User: What surface does this nanobody cover on its target, a SelT/selW/selH selenoprotein from Alphaproteobacteria?

Target: MSEVTIVYCRPCGYEKRAKEAAAALREQLALESDLVPGRGGIFEVRIGDRIVASRSKGHFPSPDEIVAAVAAARH

Starting nanobody: QVQLQESGGGLVQAGGSLRLSCAASGNTSSINFMGWYRQAPGKEREFVAGIVGDFRLYADSVKGRFTISRDNAKNTVYLQMNSLKPEDTAVYYCAALLRGSPETYWGQGTQVTVSS

In silico complex, binder last:
């Protein structure tokens, strides 16, 4: 089971963004992520139950934001 | 493979300022994340500030008072600490993550003491 979960709205078309986030975490932090489809405009990056980055007010966290948030939370 | 050296710690009165530096040496071209953590006696280490590319992240407890910055030419990050409080007293550690590596590199720490 991966340390990181990315929950994303599949019908909204966010799967590409979720895959890009997962690739950034793999490439930059050597972390694997579980991609979990959802709905309702969700886009969240979680460590366990903790949300460390998310879409808010129409803004998506950039790959750099996601990497920084995950790196910061792991220590 | 990477060495981190913190400097700039010391004793300062509440309300004062300090600037910490963390110089990276060795195989620095792969460093992707650099950040600051702190640990006060009897407490768990906590995140203070980090930088990835141009993105800067801060713990809520230091937002508006601390600023992280990076000198690209020197592989050095800085932590400008303003409006210091006694609660900021801790050993401050620099951390670096290399692209594609699971390993975290740590400095030896620098003591910051804020007197009332």
């Amino acid at each position: 089971m991966s340390e990181v979960t990315i929950v994303y709205c599949r019908p909204c078309g966010y799967e590409k963004r979720a895959k890009e986030a997962a690739a950034a975490l793999r490439e930059q932090l050597a972390l694997e992520s579980d991609l979990v489809p959802g709905r309702g405009g969700i886009f969240e990056v979680r460590i366990g139950d903790r949300i460390v980055a998310s879409r808010s007010k129409g803004h998506f966290p950039s790959p750099d934001e996601i990497v920084a948030a995950v790196a910061a939370a792991r220590h | 493979q990477v060495q981190l050296q913190e400097s700039g710690g010391g004793l300062v009165q509440a309300g004062g300022s300090l600037r910490l530096s963390c110089a990276a040496s060795g195989n620095t071209s792969s460093i992707n994340f650099m950040g600051w953590y702190r640990q006060a006696p009897g407490k768990e280490r906590e995140f203070v500030a980090g930088i990835v590319g141009d993105f800067r992240l801060y713990a809520d407890s230091v937002k508006g008072r601390f600023t992280i910055s990076r000198d690209n030419a020197k592989n050095t990050v800085y932590l400008q600490m303003n409006s210091l409080k006694p609660e900021d007293t801790a050993v401050y550690y620099c951390a670096a993550l290399l692209r594609g590596s699971p390993e975290t590199y740590w400095g030896q720490g620098t003591q910051v003491t804020v007197s009332s």

Model: It covers two helical stretches of the target, around E27 and Q28 and from D64 to A72, plus the terminal H75. Numbering is sequential along each chain, not an antibody scheme. Structures and outcomes alike come from a model's prediction of the interface, with nothing measured in a lab.

User: Would the binder mutations F33W and F55K help or hurt?

Model: They are predicted to hurt badly. F33 in CDR1 rests on the target's A68 and A71, and F55 in CDR2 on E65 and A68. With a bulkier ring and a flexible charge replacing them, the binder cannot be reliably placed. Either mutation could be responsible.

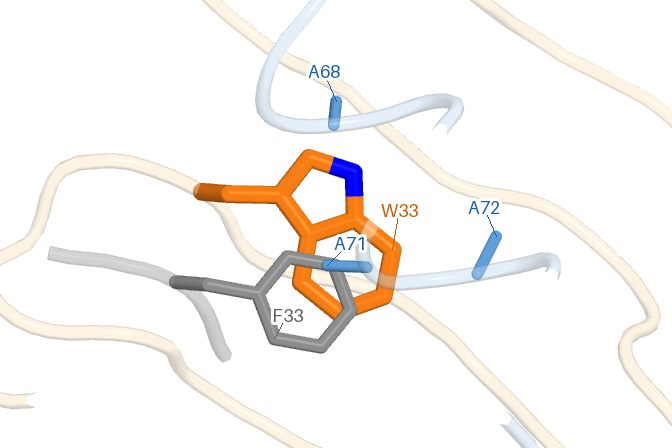
F33W near target A68, A71 and A72, with the old side chain gray, the new one orange and target residues blue. Dashes in these pictures mark polar contacts in a single prediction; a bond that most other predictions lack is treated as absent in the text.

User: How do F33L and F55N affect binding strength?

Model: Predicted strength drops sharply, and the binding position becomes uncertain. Both rings over the target's alanine-rich helix are gone, which plausibly leaves it poorly covered.

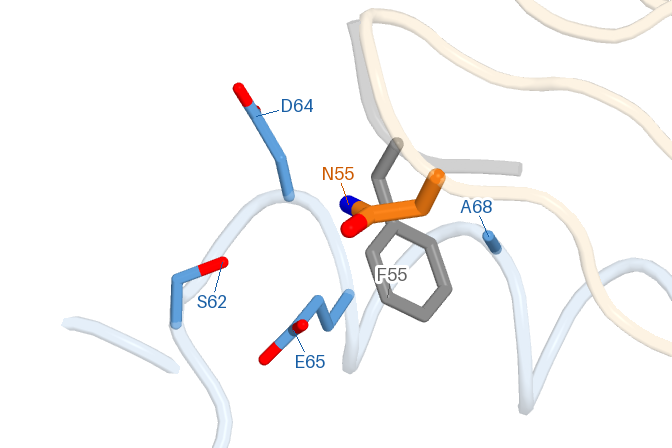
F55N near target D64, E65 and A68.

User: Which binds more tightly, the N32H, G100Y candidate or the best design so far?

Model: The best design so far, by prediction. The binder's N32 hydrogen-bonds to target Q28, while G100 in CDR3 bonds backbone to backbone with E27 and Q28. Both side chains grow, but the modelled complex is too uncertain to show which matters.

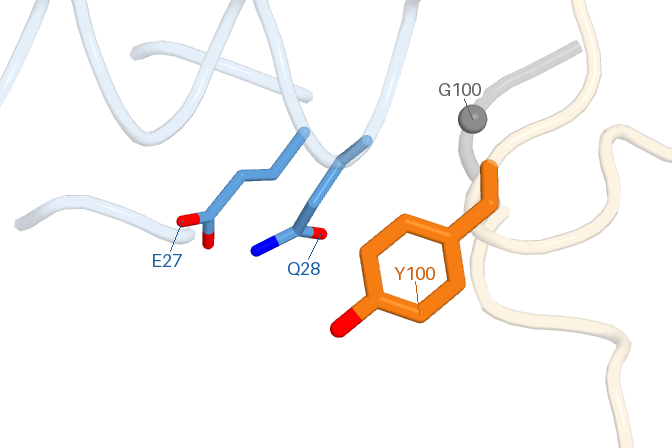
G100Y beside target E27 and Q28.

User: Does F55Y make a weaker or stronger partner?

Model: Apparently neither, in the prediction. Tyrosine keeps the ring against the target's E65 and A68 and also reaches D64, so the extra hydroxyl seems tolerated.

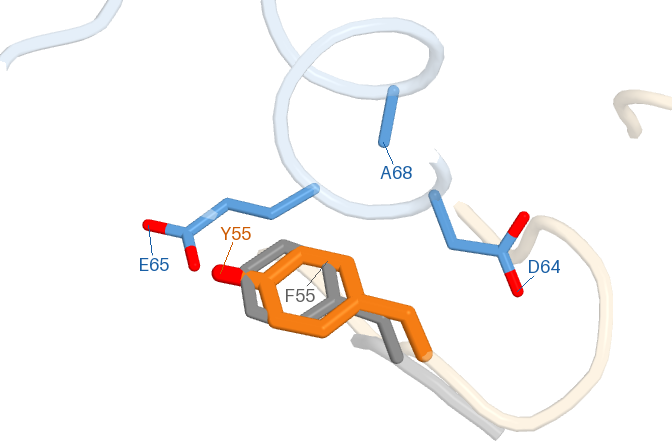
F55Y beside target D64, E65 and A68.

User: Are L97F and R99Y deleterious?

Model: Yes, the pair is predicted to be. In CDR3, L97 touches target A71, and R99 forms a salt bridge with E27. The candidate has no dependable placement; crowding at 97 or the missing charge at 99 could explain that.

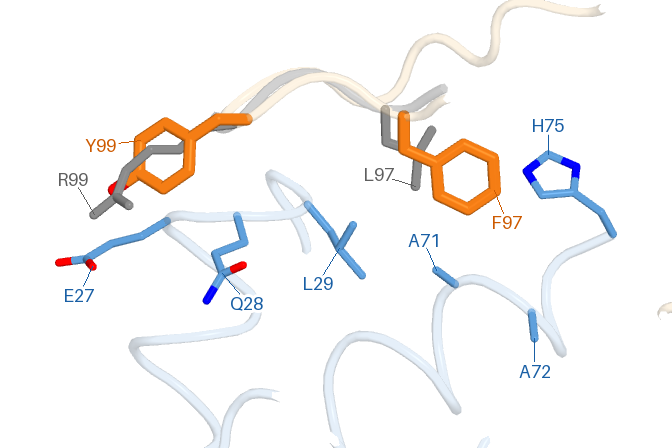
L97F and R99Y near target E27, Q28, L29 and A71.

User: Would F55K alone help or hurt?

Model: It is expected to hurt greatly, leaving the docking unresolved. Lysine might seem suited to the target's acidic D64 and E65, but a ring over E65 and A68 evidently matters more. This mutation could account for the first candidate's loss by itself.

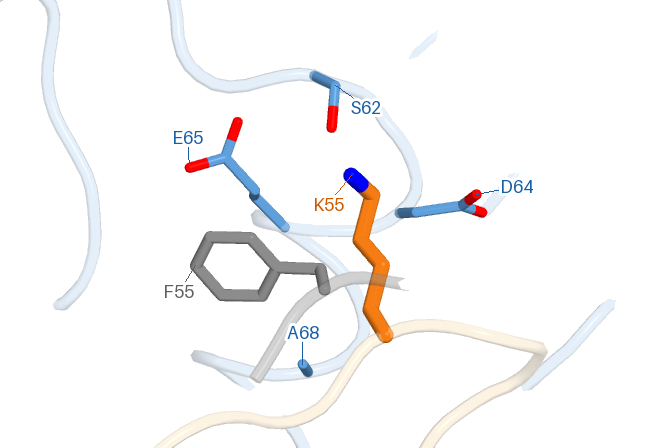
F55K near target D64, E65 and A68.

User: What is the impact of D54N with G100D?

Model: Computed binding strength decreases. Binder position 54 has no lasting target contact either way. D100 loses glycine's backbone bonds and only grazes target E27 and A30. The R99 salt bridge and V52's contact with D64 also disappear. Repulsion between D100 and E27 is a plausible cause.

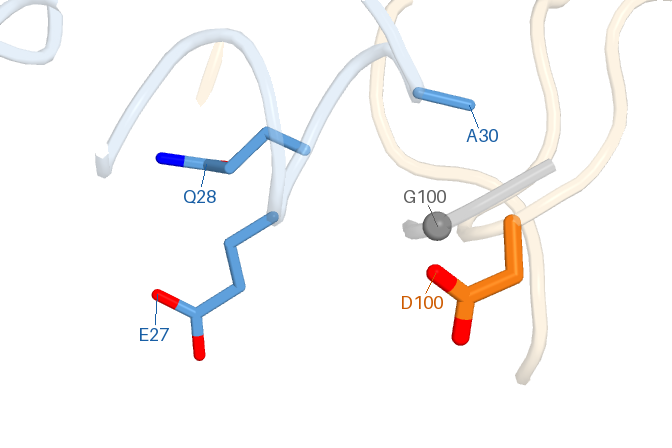
G100D near target E27, Q28 and A30.

User: How does V52H compare with the best design so far?

Model: Their predicted binding looks equivalent. Histidine keeps this CDR2 position's contacts with target D64, V67 and A68 and adds a hydrogen bond to Q28. Meanwhile the binder's N32 shifts its bond to Q28's backbone, so the gain may amount to a trade.

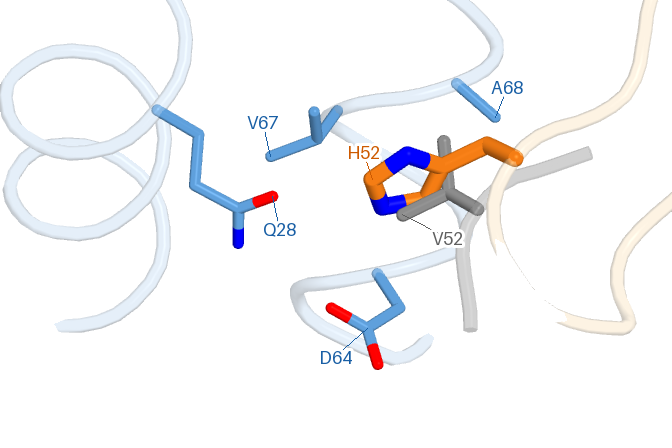
V52H among target Q28, D64, V67 and A68.

User: Is the L57V candidate weaker or stronger?

Model: Weaker, the model suggests, with no trustworthy arrangement of the complex. L57 in CDR2 lies against target A68, and the shorter valine may fail to reach it.

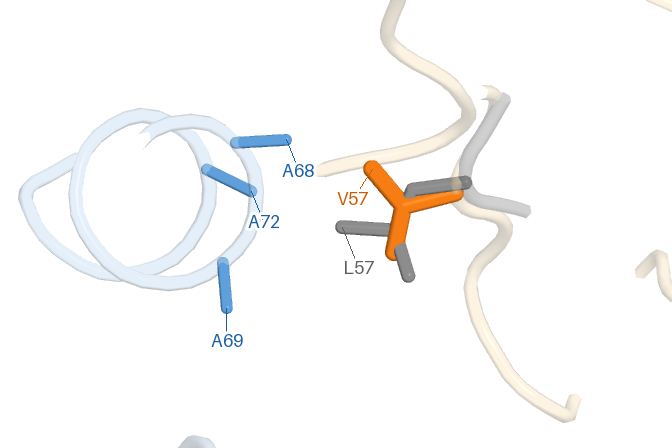
L57V near target A68, A69 and A72.

User: Is V52W deleterious?

Model: Yes, by prediction, and the binder's placement becomes doubtful. Valine and histidine both fit against the target's D64, V67 and A68, so tryptophan is probably too large.

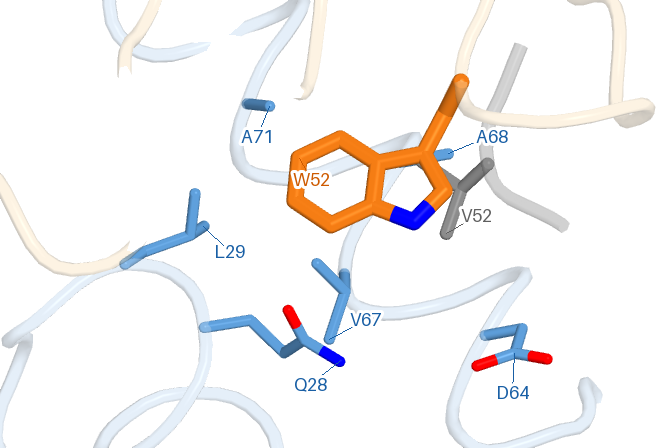
V52W near target Q28, D64, V67 and A68.

User: Would F55Y with S101N help or hurt?

Model: Neither, really, as modelled. Y55 again reaches target D64 and here hydrogen-bonds to E65, without evident benefit. CDR3 position 101 only brushes L29 and A30 as either residue. The starting design remains the reference.

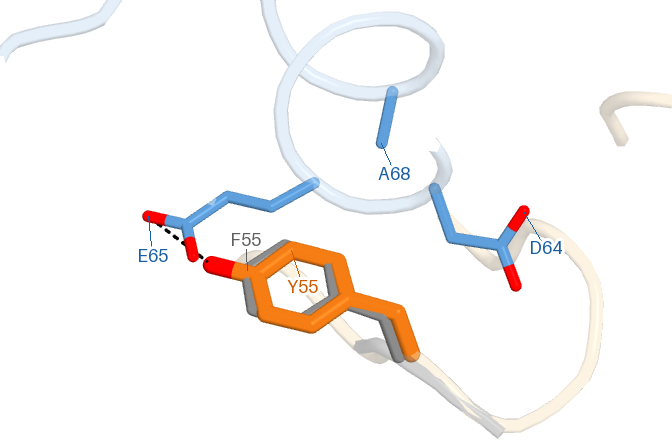
F55Y alongside target D64, E65 and A68.

User: What do N32S and F55Y do to binding strength?

Model: Predicted strength increases, making this the best design so far. S32 hydrogen-bonds to the backbone of target Q28, and Y55 adds its D64 contact. Since F55Y alone is neutral, the compact serine probably contributes, though it is never tried alone. The gain comes despite losing R99's salt bridge and G100's bond to Q28.

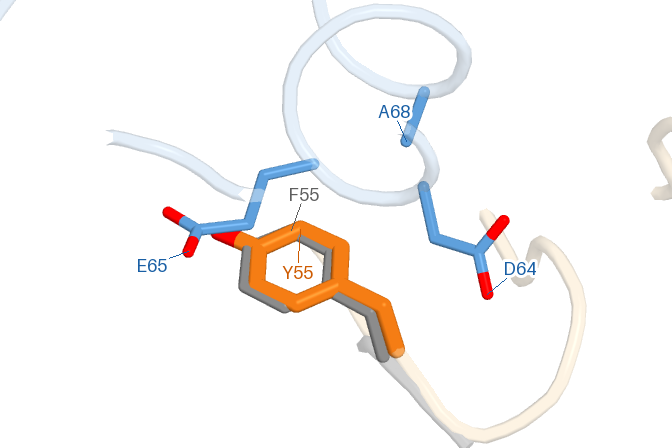
F55Y against target D64, E65 and A68.

User: Which binds more tightly, that design or a version with V52I and Y55F?

Model: That design does, in the prediction. Both mutated positions lose contact with target D64, which may outweigh the binder's regained contacts from F33 to A68 and G100 to Q28. S32 and Y55 carry forward.

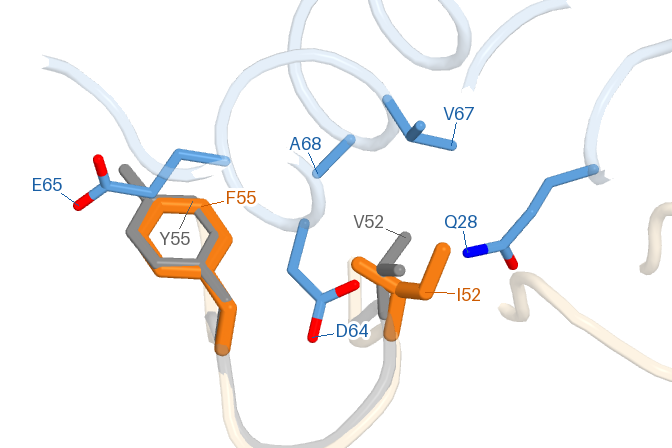
V52I and Y55F near target D64, E65, V67 and A68.

User: Do G100L and S101N give a weaker or stronger partner?

Model: Stronger, it appears from the model, and both are kept. L100 retains the backbone bond to target E27 and adds a side chain lying against it. N101 still only skims L29 and A30, so leucine is the likelier contributor.

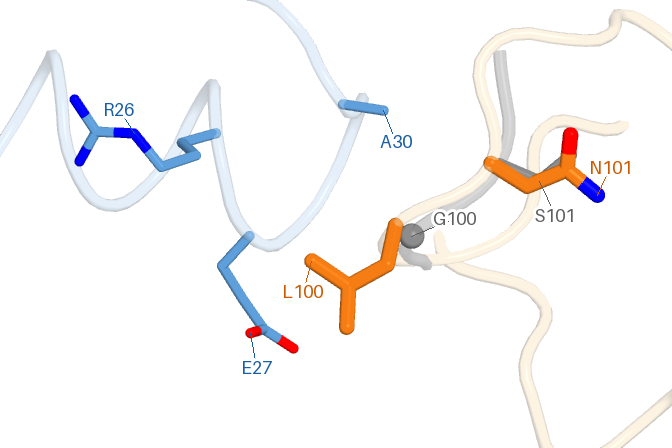
G100L and S101N near target R26, E27 and A30.

User: Is L97V deleterious?

Model: No, it is predicted to be advantageous, and it is kept. Leucine here touches target L29 and A71, whereas valine touches only L29. The contacts don't explain the gain, though a smaller residue may let CDR3 settle more easily.

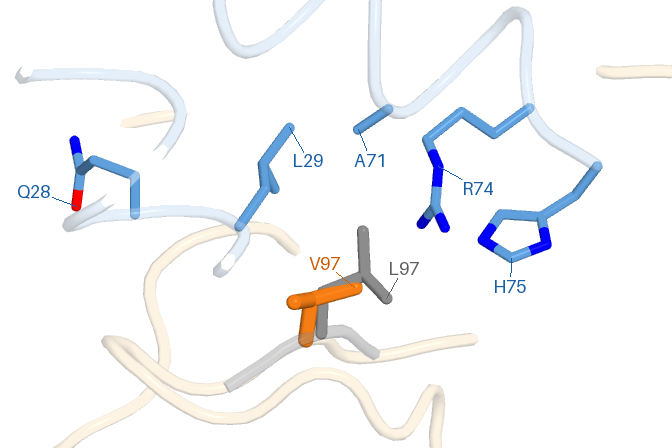
L97V near target L29 and A71.

User: Would F33Y and L100Y help or hurt?

Model: They are expected to help, and both join the best design so far. Y33 still rests on target A71, and Y100 still lies along E27 with its backbone bond intact, so the contacts single out neither. Y100's acceptance here casts suspicion on N32H in the earlier pairing, although the background differs.

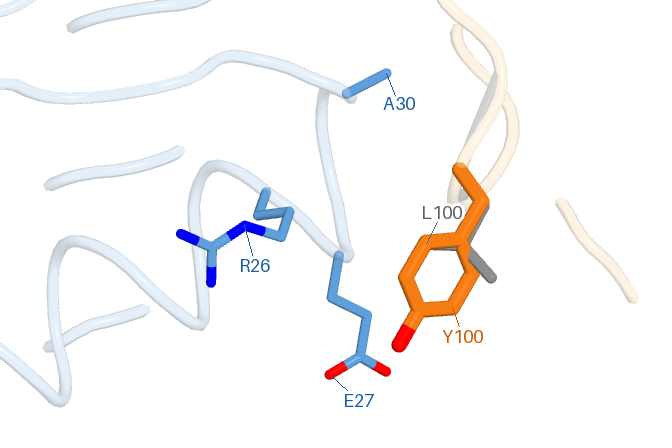
L100Y beside target R26, E27 and A30.

User: What is the impact of R99D with T104N?

Model: Predicted binding weakens greatly. R99, whose salt bridge to target E27 is back in the best design so far, becomes a like-charged residue that hardly meets E27. In the same loop, N104 loses threonine's hydrogen bond to target H75. Both losses plausibly contribute.

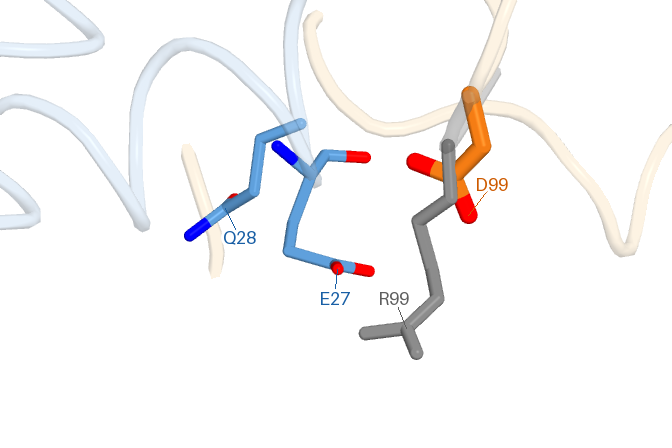
R99D near target E27 and Q28.

User: Which design comes out best overall?

Model: The one carrying N32S, F33Y, F55Y, L97V, G100Y and S101N. It is predicted to bind far better than the start, with a confidently modelled interface.

Final nanobody: QVQLQESGGGLVQAGGSLRLSCAASGNTSSISYMGWYRQAPGKEREFVAGIVGDYRLYADSVKGRFTISRDNAKNTVYLQMNSLKPEDTAVYYCAAVLRYNPETYWGQGTQVTVSS

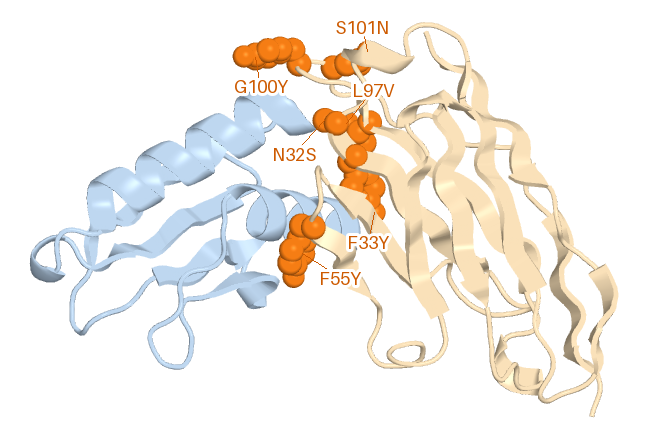
The final complex, with the target pale blue, the binder pale orange and side chains that differ from the start as orange spheres.

User: What does this target want from a binder?

Model: Along the helix from D64 to A72, the predictions favor nonpolar coverage: aromatic rings at binder positions 33 and 55, a modest side chain at 52 and leucine at 57. Framework residues Y37, F47 and W106, never varied, cover the target's A71, A72 and H75.

Around the target's E27 to L29, they favor serine at binder position 32 bonding to Q28's backbone, valine at 97, arginine at 99, and leucine or tyrosine at 100 with its backbone bonded to E27. T104 supplies a hydrogen bond to H75. Several of these preferences rest on paired mutations.

They disfavor lysine at 55, tryptophan at 52, valine at 57 and, judging from pairs, acidic residues at 99 or 100 facing the target's E27.